Researcher: The starting design is a 68-residue minibinder against the probable beta-lactamase YbxI from Bacillus subtilis.

The target is: ASSAHEKHLNVSKMNVDDEFKDTDGTFILHDLQKDQTFVYNRKRANQRQTPQSTFKVVNALIGLQVKAVRDEYDVKRWDGVKREFESWNRDHTLGSAMRESAIWYYQALARDIGEERMKTWLHTLSYGNEDISGGIDQFWLQSSLTISPLEQETFLEKLAKEELPFDKPVMKIVKRMMIQEEGDHYTLYGKTGTRLTDMGLGWFVGFIKTEHGSYVFVTNVDDSGTKAKNITVDILKKYGLITS

The binder is: EFNFLFKFTEEHFDALVKKLSKYDKEAAKKAKKEHKKIKKMKGKKREEGFNKLMFKIIKKIFASEAKQ

Co-folded model of the target and the binder:
Amino acid sequence: ASSAHEKHLNVSKMNVDDEFKDTDGTFILHDLQKDQTFVYNRKRANQRQTPQSTFKVVNALIGLQVKAVRDEYDVKRWDGVKREFESWNRDHTLGSAMRESAIWYYQALARDIGEERMKTWLHTLSYGNEDISGGIDQFWLQSSLTISPLEQETFLEKLAKEELPFDKPVMKIVKRMMIQEEGDHYTLYGKTGTRLTDMGLGWFVGFIKTEHGSYVFVTNVDDSGTKAKNITVDILKKYGLITS
Amino acid sequence: EFNFLFKFTEEHFDALVKKLSKYDKEAAKKAKKEHKKIKKMKGKKREEGFNKLMFKIIKKIFASEAKQ
Repeated sequence: ASSAHEKHLNVSKMNVDDEFKDTDGTFILHDLQKDQTFVYNRKRANQRQTPQSTFKVVNALIGLQVKAVRDEYDVKRWDGVKREFESWNRDHTLGSAMRESAIWYYQALARDIGEERMKTWLHTLSYGNEDISGGIDQFWLQSSLTISPLEQETFLEKLAKEELPFDKPVMKIVKRMMIQEEGDHYTLYGKTGTRLTDMGLGWFVGFIKTEHGSYVFVTNVDDSGTKAKNITVDILKKYGLITS
Repeated sequence: EFNFLFKFTEEHFDALVKKLSKYDKEAAKKAKKEHKKIKKMKGKKREEGFNKLMFKIIKKIFASEAKQ
């Protein structure tokens, strides 16, 4: 512990101004070992916004827990209707739909979970404003559900530590589905979200495991989820959490 | 489910075209020309054309960001 402590990042001393020079946003990095948090733009970090496709993480956790889907390989068949992205126009599993952000799969899952169980679970998780009144298959897509970057961090911290009130196997499955990249010395877990109507709200949320510790991150920007992810990765590289 | 996923407005179009123009000014000009043609259409054809145009713009922006 002391050798890892001596070598690695002190999050309280971070500076990410350069990474936000062309984009308004917020960034949070929480050191799980030292229980220390860095926040860029704390005012925005407290502002609730729609989670967009980052909600797929919660949707998958609830779906697996209540057995609305069996595992990450559970197939839903494409209904034959062409949708906006070609990668959505095929059969999907829980896992592949998360990787491709295939909304229809997760809309079907939300309908199978149902309003009563969804309400109960969002309350149990204290997930943002817990408001699903926008519709069982719409509430997270620029609709009634809102959550702040700091609230996302709290949720993700508990997921990373497997301290959410889900069965351990459920949390392990969803964490595996979140893997973005595996390097020799790190594993990057995350999920993007983009408000597609104007591409003016983007998320990248997750955690990174390194040889020297684990960190939770949340990035939220006035841009796409792709931009949020690029900013996150640049910061993680700058501070040696992602290594080439 | 086939309910609408998105309701696009003219303000959304203006925002997306502005963002596209930062990556590809020619694509933004083409999008504006196509938009003018769509506005001359009526009914369902206009609505479907607008939706297609909006996703074309969205896809181009994503593609430009991926090259970063």

How does it sit?

Modeller: In the binder's opening loop, Leu5 rests against the target's Trp88 and Ile103, and Phe6 against Leu196 and Thr197. Its first helix lies along target residues 197 to 199, with Lys19 forming a salt bridge to the target's Asp223. Its third helix runs from the target's Glu84 and Phe85, past Leu196 and Met199, to Thr226. These structures and all the outcomes are computed predictions, with no experiment behind them.

Researcher: Say whether L5H/K19D/I61M raises binding.

Modeller: It doesn't; predicted binding falls sharply. The candidate cannot be placed reliably, so its contacts are unknown. Plausibly, losing loop residue Leu5 costs hydrophobic contact, while Asp19 repels the target's Asp223. Third-helix Ile61, beside the target's Met199, changes too, so the blame can't be divided. The start remains the current lead.

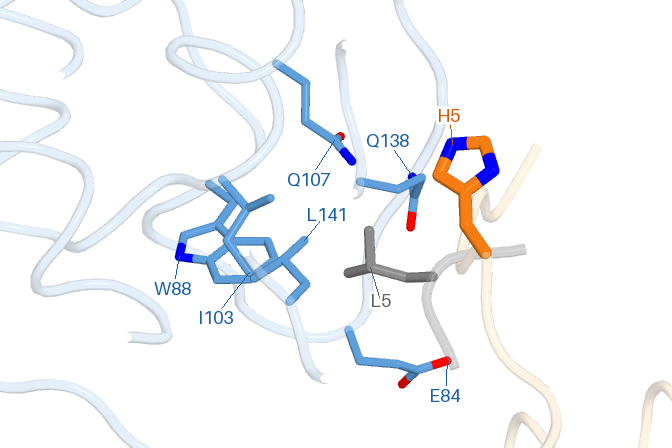
L5H near the target's Trp88 and Ile103, with the old side chain gray, the new one orange and target residues blue. Throughout, dashed lines are the polar contacts of just the one model drawn; the description keeps to bonds found in a majority of the models.

Researcher: Up, down, or flat: binding after F6Y?

Modeller: Flat, as modelled, so it isn't kept. Either ring at this loop position lies against the target's Leu196 and Thr197, and the added hydroxyl finds no hydrogen-bond partner.

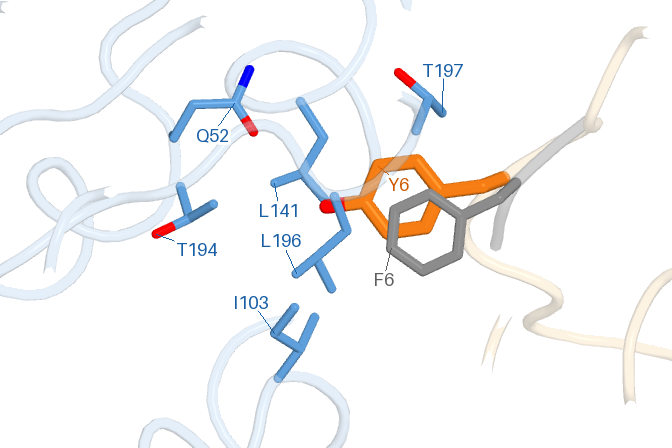
F6Y with the target's Leu196 and Thr197.

Researcher: Say what E1Q does to the interaction with the target.

Modeller: It is predicted to tighten it slightly, and this becomes the current lead. The binder's terminal Glu1 has no lasting contact, whereas Gln1 grazes the target's Val81 and Lys82. A negative charge goes, but such faint contacts explain little.

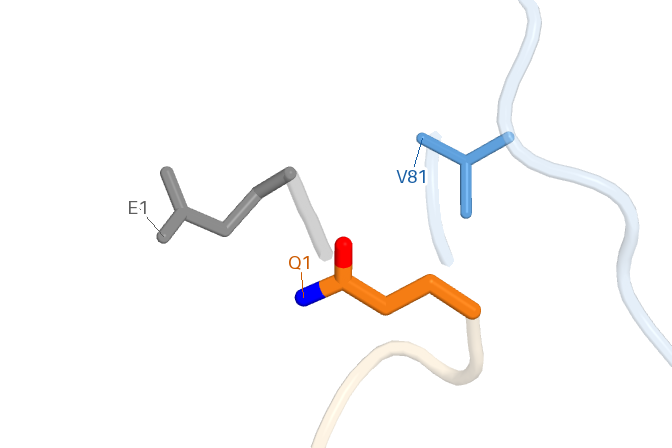
E1Q by the target's Val81, with the old binder laid onto the new pose.

Researcher: Does F6Y cost us anything now that Gln1 is in place?

Modeller: Yes, a little predicted binding, so Phe6 stays. Tyrosine again meets the target's Leu196 and Thr197, but the binder's Leu5 loses the target's Ile103. The hydroxyl may unsettle the loop without adding anything.

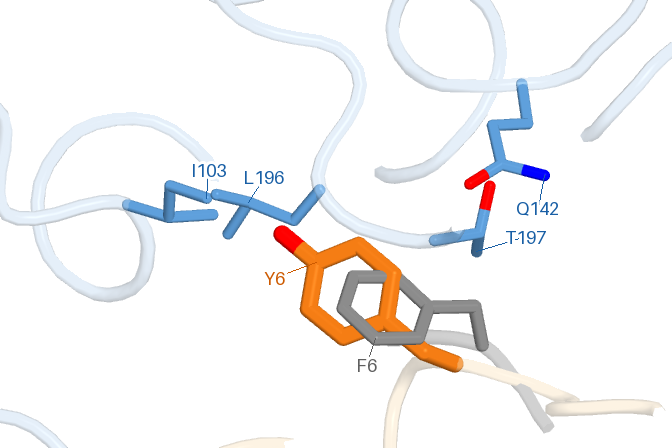
F6Y with the target's Ile103, Leu196 and Thr197.

Researcher: What's the likely effect of H12L/L16W/K19W?

Modeller: Likely a large loss, and the candidate is dropped. All three are in the first helix. Leu12 still meets the target's Thr197, but Trp16 trades contact with target residues 197 to 199 for a hydrogen bond to the Leu196 backbone. Trp19 hydrogen-bonds to the target's Asp223 in place of the salt bridge. The binder shifts, and its Phe8 and Phe55 lose contacts, suggesting too much bulk on this face.

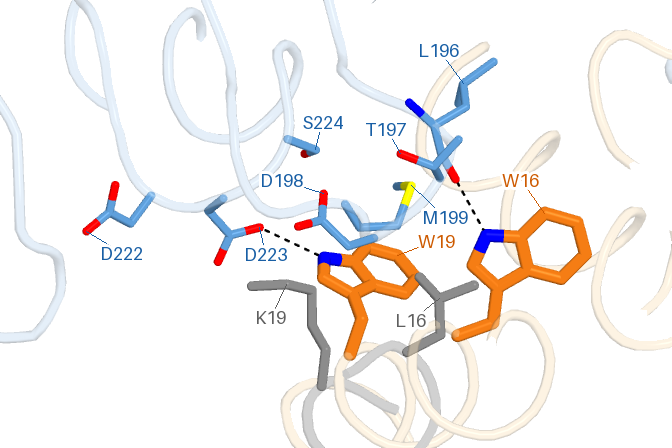
K19W and L16W with the target's Leu196, Met199 and Asp223.

Researcher: Classify binding after E65Q as increased, decreased, or unchanged.

Modeller: Increased, by prediction, and we carry it forward. In the binder's third helix, Glu65 holds a negative charge near the target's Asp223. Glutamine is similar in size but neutral, and its amide hydrogen-bonds to that aspartate. Contacts with the target's Ser224, Thr226 and Asn230 survive, so the gain probably comes from turning repulsion into attraction.

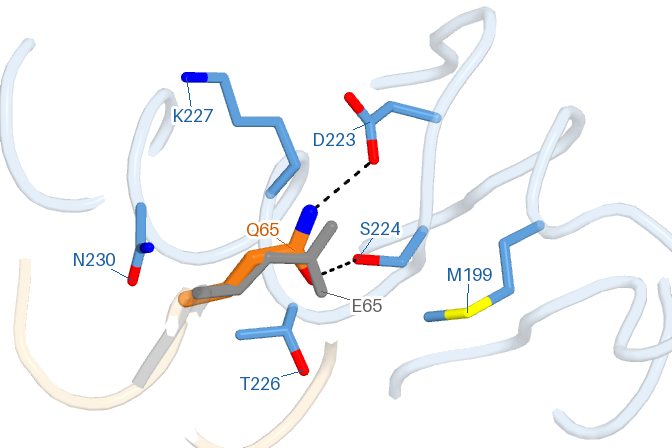
E65Q with the target's Asp223, Ser224, Thr226 and Asn230.

Researcher: Say whether F2Y/N3A/F4P/L5Y raises binding.

Modeller: It doesn't; computed binding is flat, and the current lead stands. In the opening loop, position 2 moves from the target's Glu84 to Val81 and Arg83, and Tyr5 reaches the target's Ile103 and Gln107. However, positions 3 and 5 lose backbone hydrogen bonds to the target's Lys82 and Glu84, and Pro4 makes no stable contact. Gains and losses may cancel.

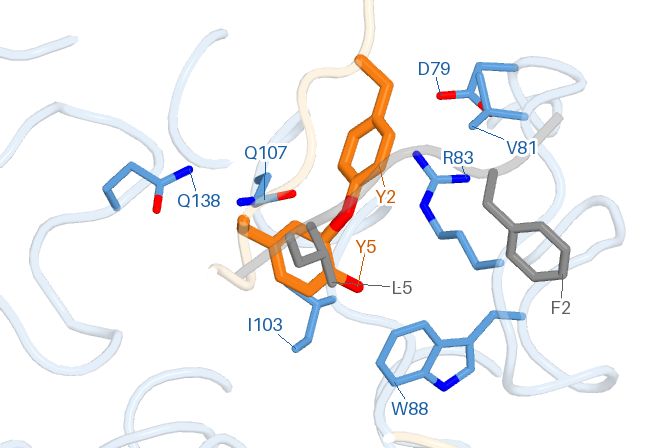
L5Y and F2Y with the target's Val81, Arg83, Trp88, Ile103 and Gln107.

Researcher: Up, down, or flat after F2W/N3M/Q65H?

Modeller: Probably down, though the prediction is uncertain, and we leave it. In the loop, Trp2 leaves the target's Glu84 for Lys82 and Arg83, while Met3 keeps the backbone bond to Lys82. His65 retains glutamine's hydrogen bonds and touches more of the target. The binder's Phe55 loses the target's Phe85, but the contacts offer no clear explanation.

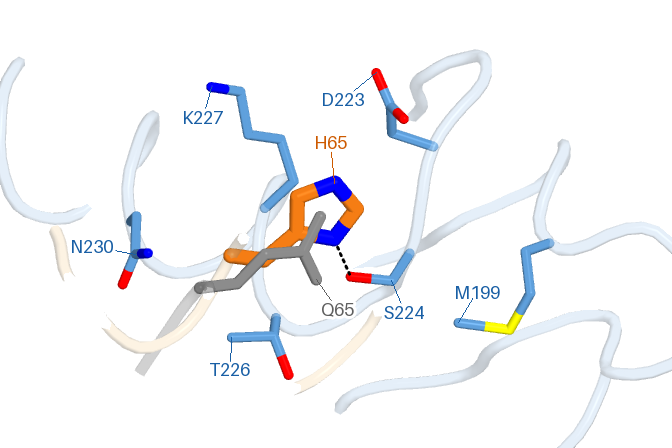
Q65H with the target's Asp223, Ser224, Thr226 and Lys227.

Researcher: Say what L5Y alone does to the interaction.

Modeller: Nothing notable; the modelled interaction holds, and the current lead keeps Leu5. Tyr5 gives up leucine's hold on the target's Glu84 and Trp88, while the binder's Phe2 picks up the target's Asp79, Arg83 and Arg111. The loop seems to compensate by rearranging.

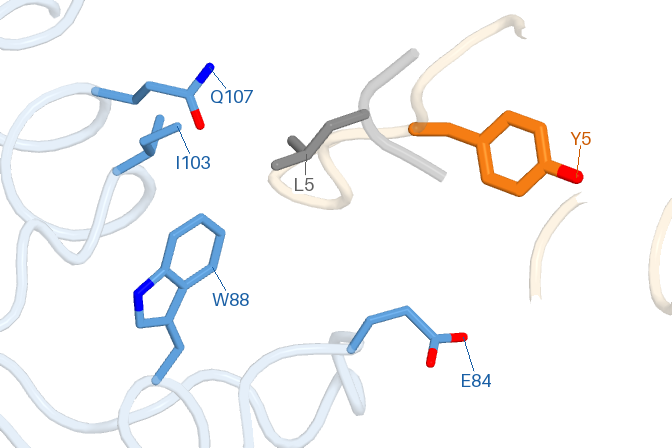
L5Y with the target's Glu84, Trp88, Ile103 and Gln107.

Researcher: Does F2Y/H12G/F55T/K59D cost us anything?

Modeller: No, it gains predicted binding and becomes the current lead. Tyr2 moves from the target's Glu84 to Lys82, and first-helix Gly12 only brushes the target. In the third helix, the smaller Thr55 still meets the target's Glu84 and Phe85, while Asp59 keeps Phe85 but loses lysine's bond to the Glu84 backbone. Meanwhile the binder's Phe4, Leu5 and Phe6 gain contacts with the target's Arg83 or Glu84. Smaller helix residues may let the loop settle, but no single change can be credited.

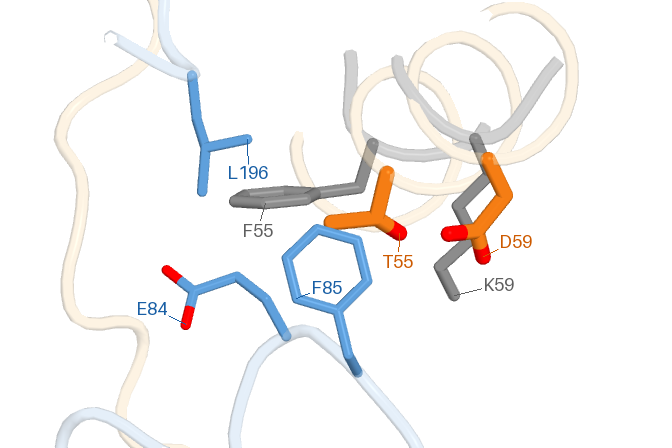
F55T and K59D with the target's Glu84, Phe85 and Leu196.

Researcher: What's the likely effect of V17A/T55F/I61T/F62M?

Modeller: Likely a loss, so none is kept. The binder's third-helix Phe62 spans the target's Thr194, Leu196, Met199 and Thr226, whereas Met62 reaches only Met199. Positions 55 and 61 keep their partners, and first-helix position 17 has none either way. The binder's Phe6 also loses its backbone bond to the target's Glu84. Losing the broad ring at 62 is a plausible cause, as is restoring bulk at 55.

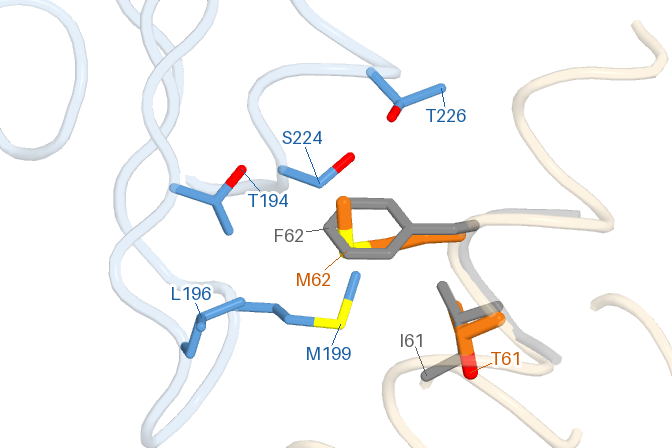
F62M and I61T with the target's Thr194, Leu196, Met199 and Thr226.

Researcher: Classify binding after F4Y/T55F/D59K/Q65E: increased, decreased, or unchanged.

Modeller: Decreased in the prediction, so the current lead stays. Glu65 puts a negative charge back beside the target's Asp223. Tyr4 leaves the target's Glu84 for Gln138, and the binder's first three residues let go of the target's Lys82. Phe55 keeps the same partners, and Lys59 gains a salt bridge to the target's Glu84, apparently too little to compensate.

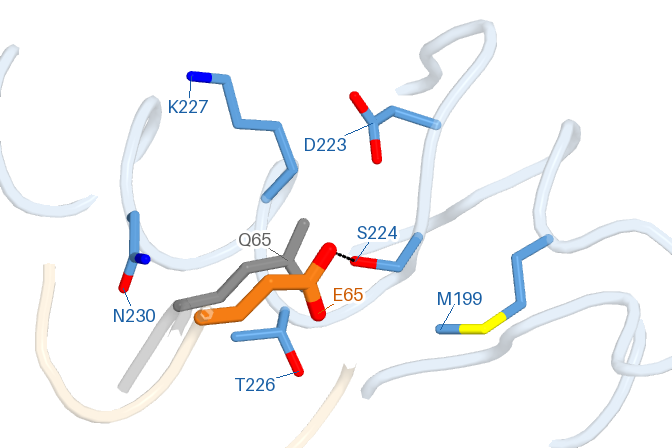
Q65E with the target's Asp223, Ser224 and Thr226.

Researcher: Say whether N3D raises binding.

Modeller: It doesn't; predicted binding is flat, and Asn3 stays. This loop residue bonds to the target's Lys82 backbone to backbone, which probably makes the side chain's charge unimportant.

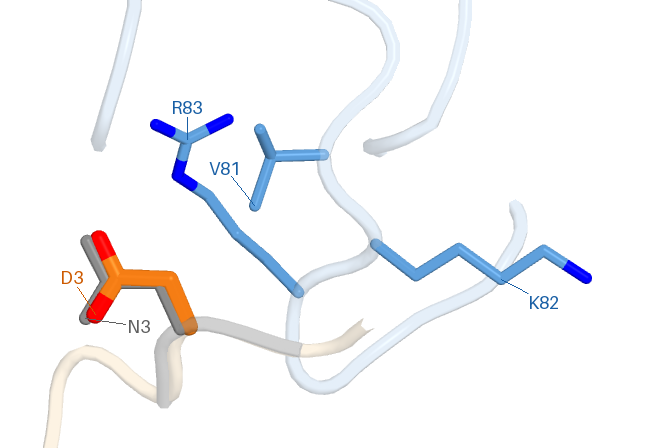
N3D with the target's Val81, Lys82 and Arg83.

Researcher: Up, down, or flat: binding after I61V?

Modeller: Flat, as computed, and Ile61 is retained. Valine is a carbon smaller but still branched and hydrophobic, and it still reaches the target's Met199 from the third helix.

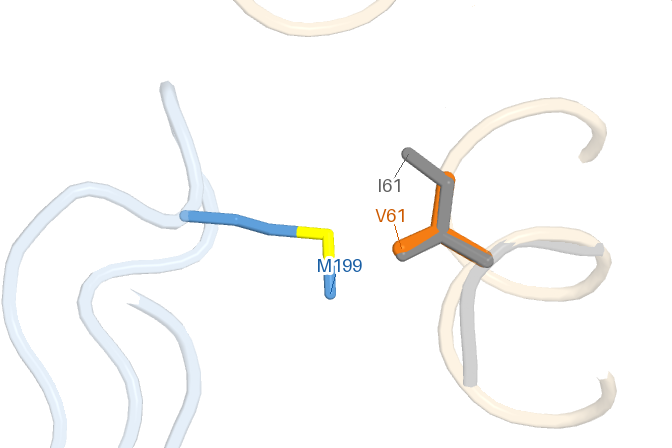
I61V with the target's Met199.

Researcher: Say what F4P/L5Y/L16I does to the interaction.

Modeller: It tightens the predicted interaction slightly, and all three are carried forward. Tyr5 keeps leucine's contacts with the target's Arg83, Glu84, Trp88 and Ile103, and extends to Trp104 and Gln107, hydrogen-bonding to Gln107 and the Trp104 backbone. Pro4 stays against the target's Glu84, and first-helix Ile16 against Asp198 and Met199. Tyrosine's ring and hydroxyl suit a hydrophobic patch with a polar edge. Since L5Y brings no gain in the earlier candidates, any benefit probably depends on how the surrounding loop sits.

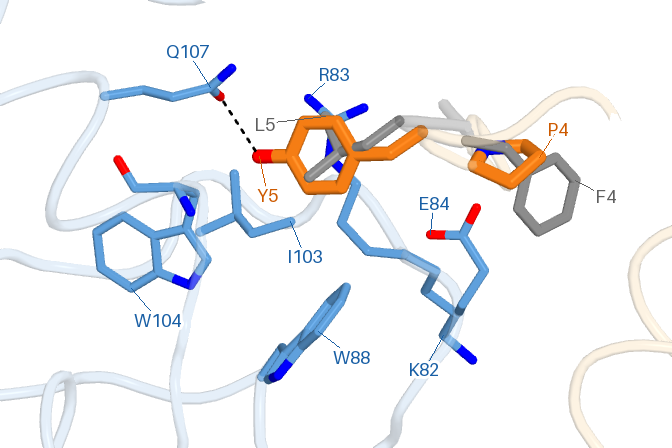
L5Y and F4P with the target's Glu84, Trp88, Trp104 and Gln107.

Researcher: Does F8H/K19L/I61R/Q68T cost us anything?

Modeller: Yes, a great deal of predicted binding, and it is discarded. No dependable bound arrangement emerges, so I can only infer from what is removed: loop residue Phe8 against the target's Thr197, Lys19's salt bridge to the target's Asp223, and terminal Gln68's hydrogen bond to the target's Asn230. Arg61 also brings a charge where isoleucine meets the target's nonpolar Met199.

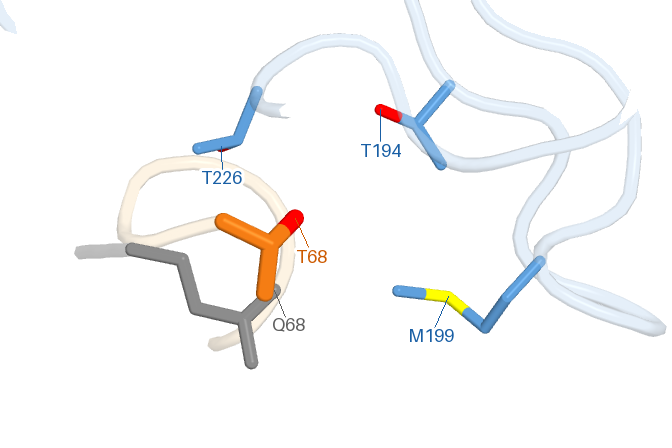
Q68T with the target's Thr194, Met199 and Thr226, with the old binder laid onto the new pose.

Researcher: What's the likely effect of Y5L/F6Y/F62M?

Modeller: Likely a loss, so the current lead holds. In the loop, Leu5 cannot reach the target's Trp104 and Gln107, and Tyr6 loses the target's Thr197. Met62 again touches only the target's Met199. Each change sheds contact, so all may contribute.

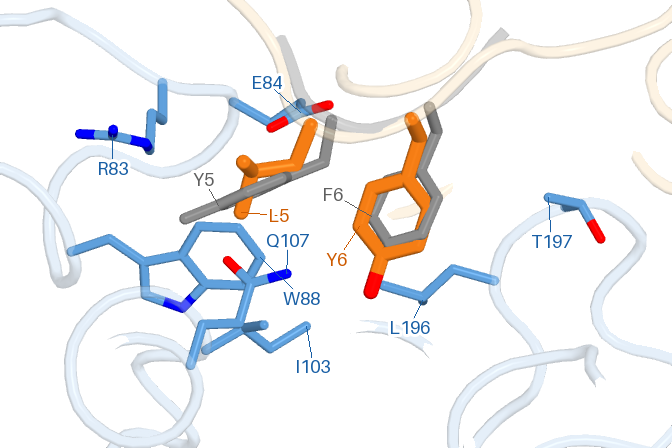
Y5L and F6Y with the target's Trp88, Ile103, Gln107 and Thr197.

Researcher: Classify binding after Q1E: increased, decreased, or unchanged.

Modeller: Unchanged, by prediction, and Gln1 stays. The binder's first residue now pairs its backbone with that of the target's Lys82, which either amino acid can do. That may be why glutamine's earlier slight advantage no longer shows.

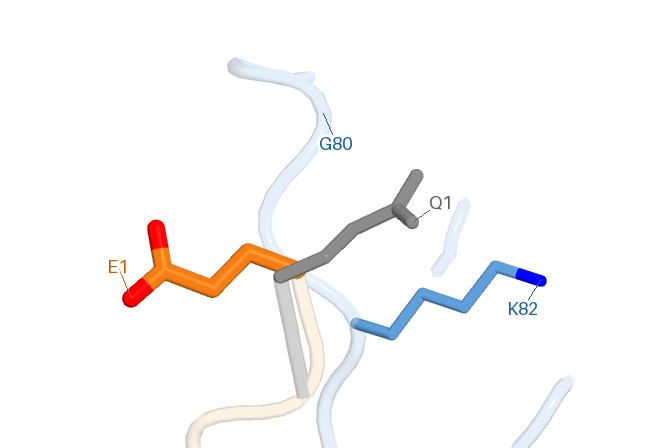
Q1E with the target's Gly80 and Lys82.

Researcher: Which design comes out best overall?

Modeller: The current lead, carrying E1Q/F2Y/F4P/L5Y/H12G/L16I/F55T/K59D/E65Q. It is predicted to bind far better than the start, and its interface is modelled with confidence.

Its sequence is: QYNPYFKFTEEGFDAIVKKLSKYDKEAAKKAKKEHKKIKKMKGKKREEGFNKLMTKIIDKIFASQAKQ

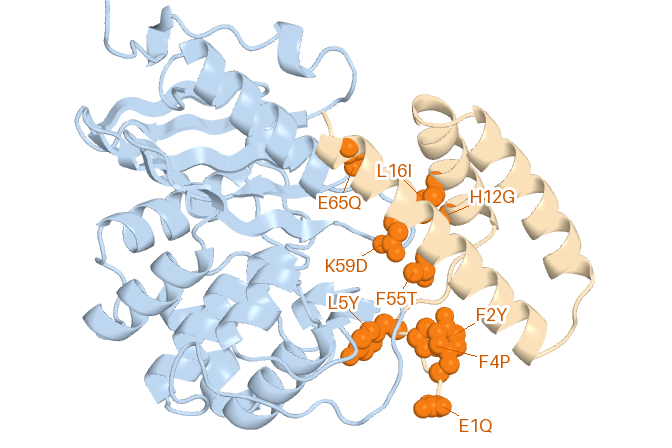
The final complex, with the target pale blue, the binder pale orange and side chains that differ from the start as orange spheres.

Researcher: What does this target want from a binder?

Modeller: The predictions favor an opening loop whose backbone hydrogen-bonds along the target's Lys82 to Glu84. Once it is seated, binder positions 1 and 3 accept either an amide or an acid, and tyrosine at 5 can cover the target's Trp88 and Ile103 while reaching Trp104 and Gln107. Phenylalanine suffices at 6, where a hydroxyl brings no gain.

On the helices, they favor hydrophobic side chains around the target's Leu196 and Met199: leucine or isoleucine at binder position 16, isoleucine or valine at 61, and phenylalanine at 62. Near the target's Asp223, they favor lysine at 19 and a neutral hydrogen-bond donor, glutamine, at 65. Smaller residues at 55 and 59 accompany a better-seated loop. Gln65 has the clearest support from a single change, while the preferences at 16, 19, 55, 59 and 62 are inferred from grouped changes.

They argue against negative charge facing the target's Asp223 and, less directly, against tryptophans at binder positions 16 and 19, polar or charged residues at 61, and giving up the ring at 62.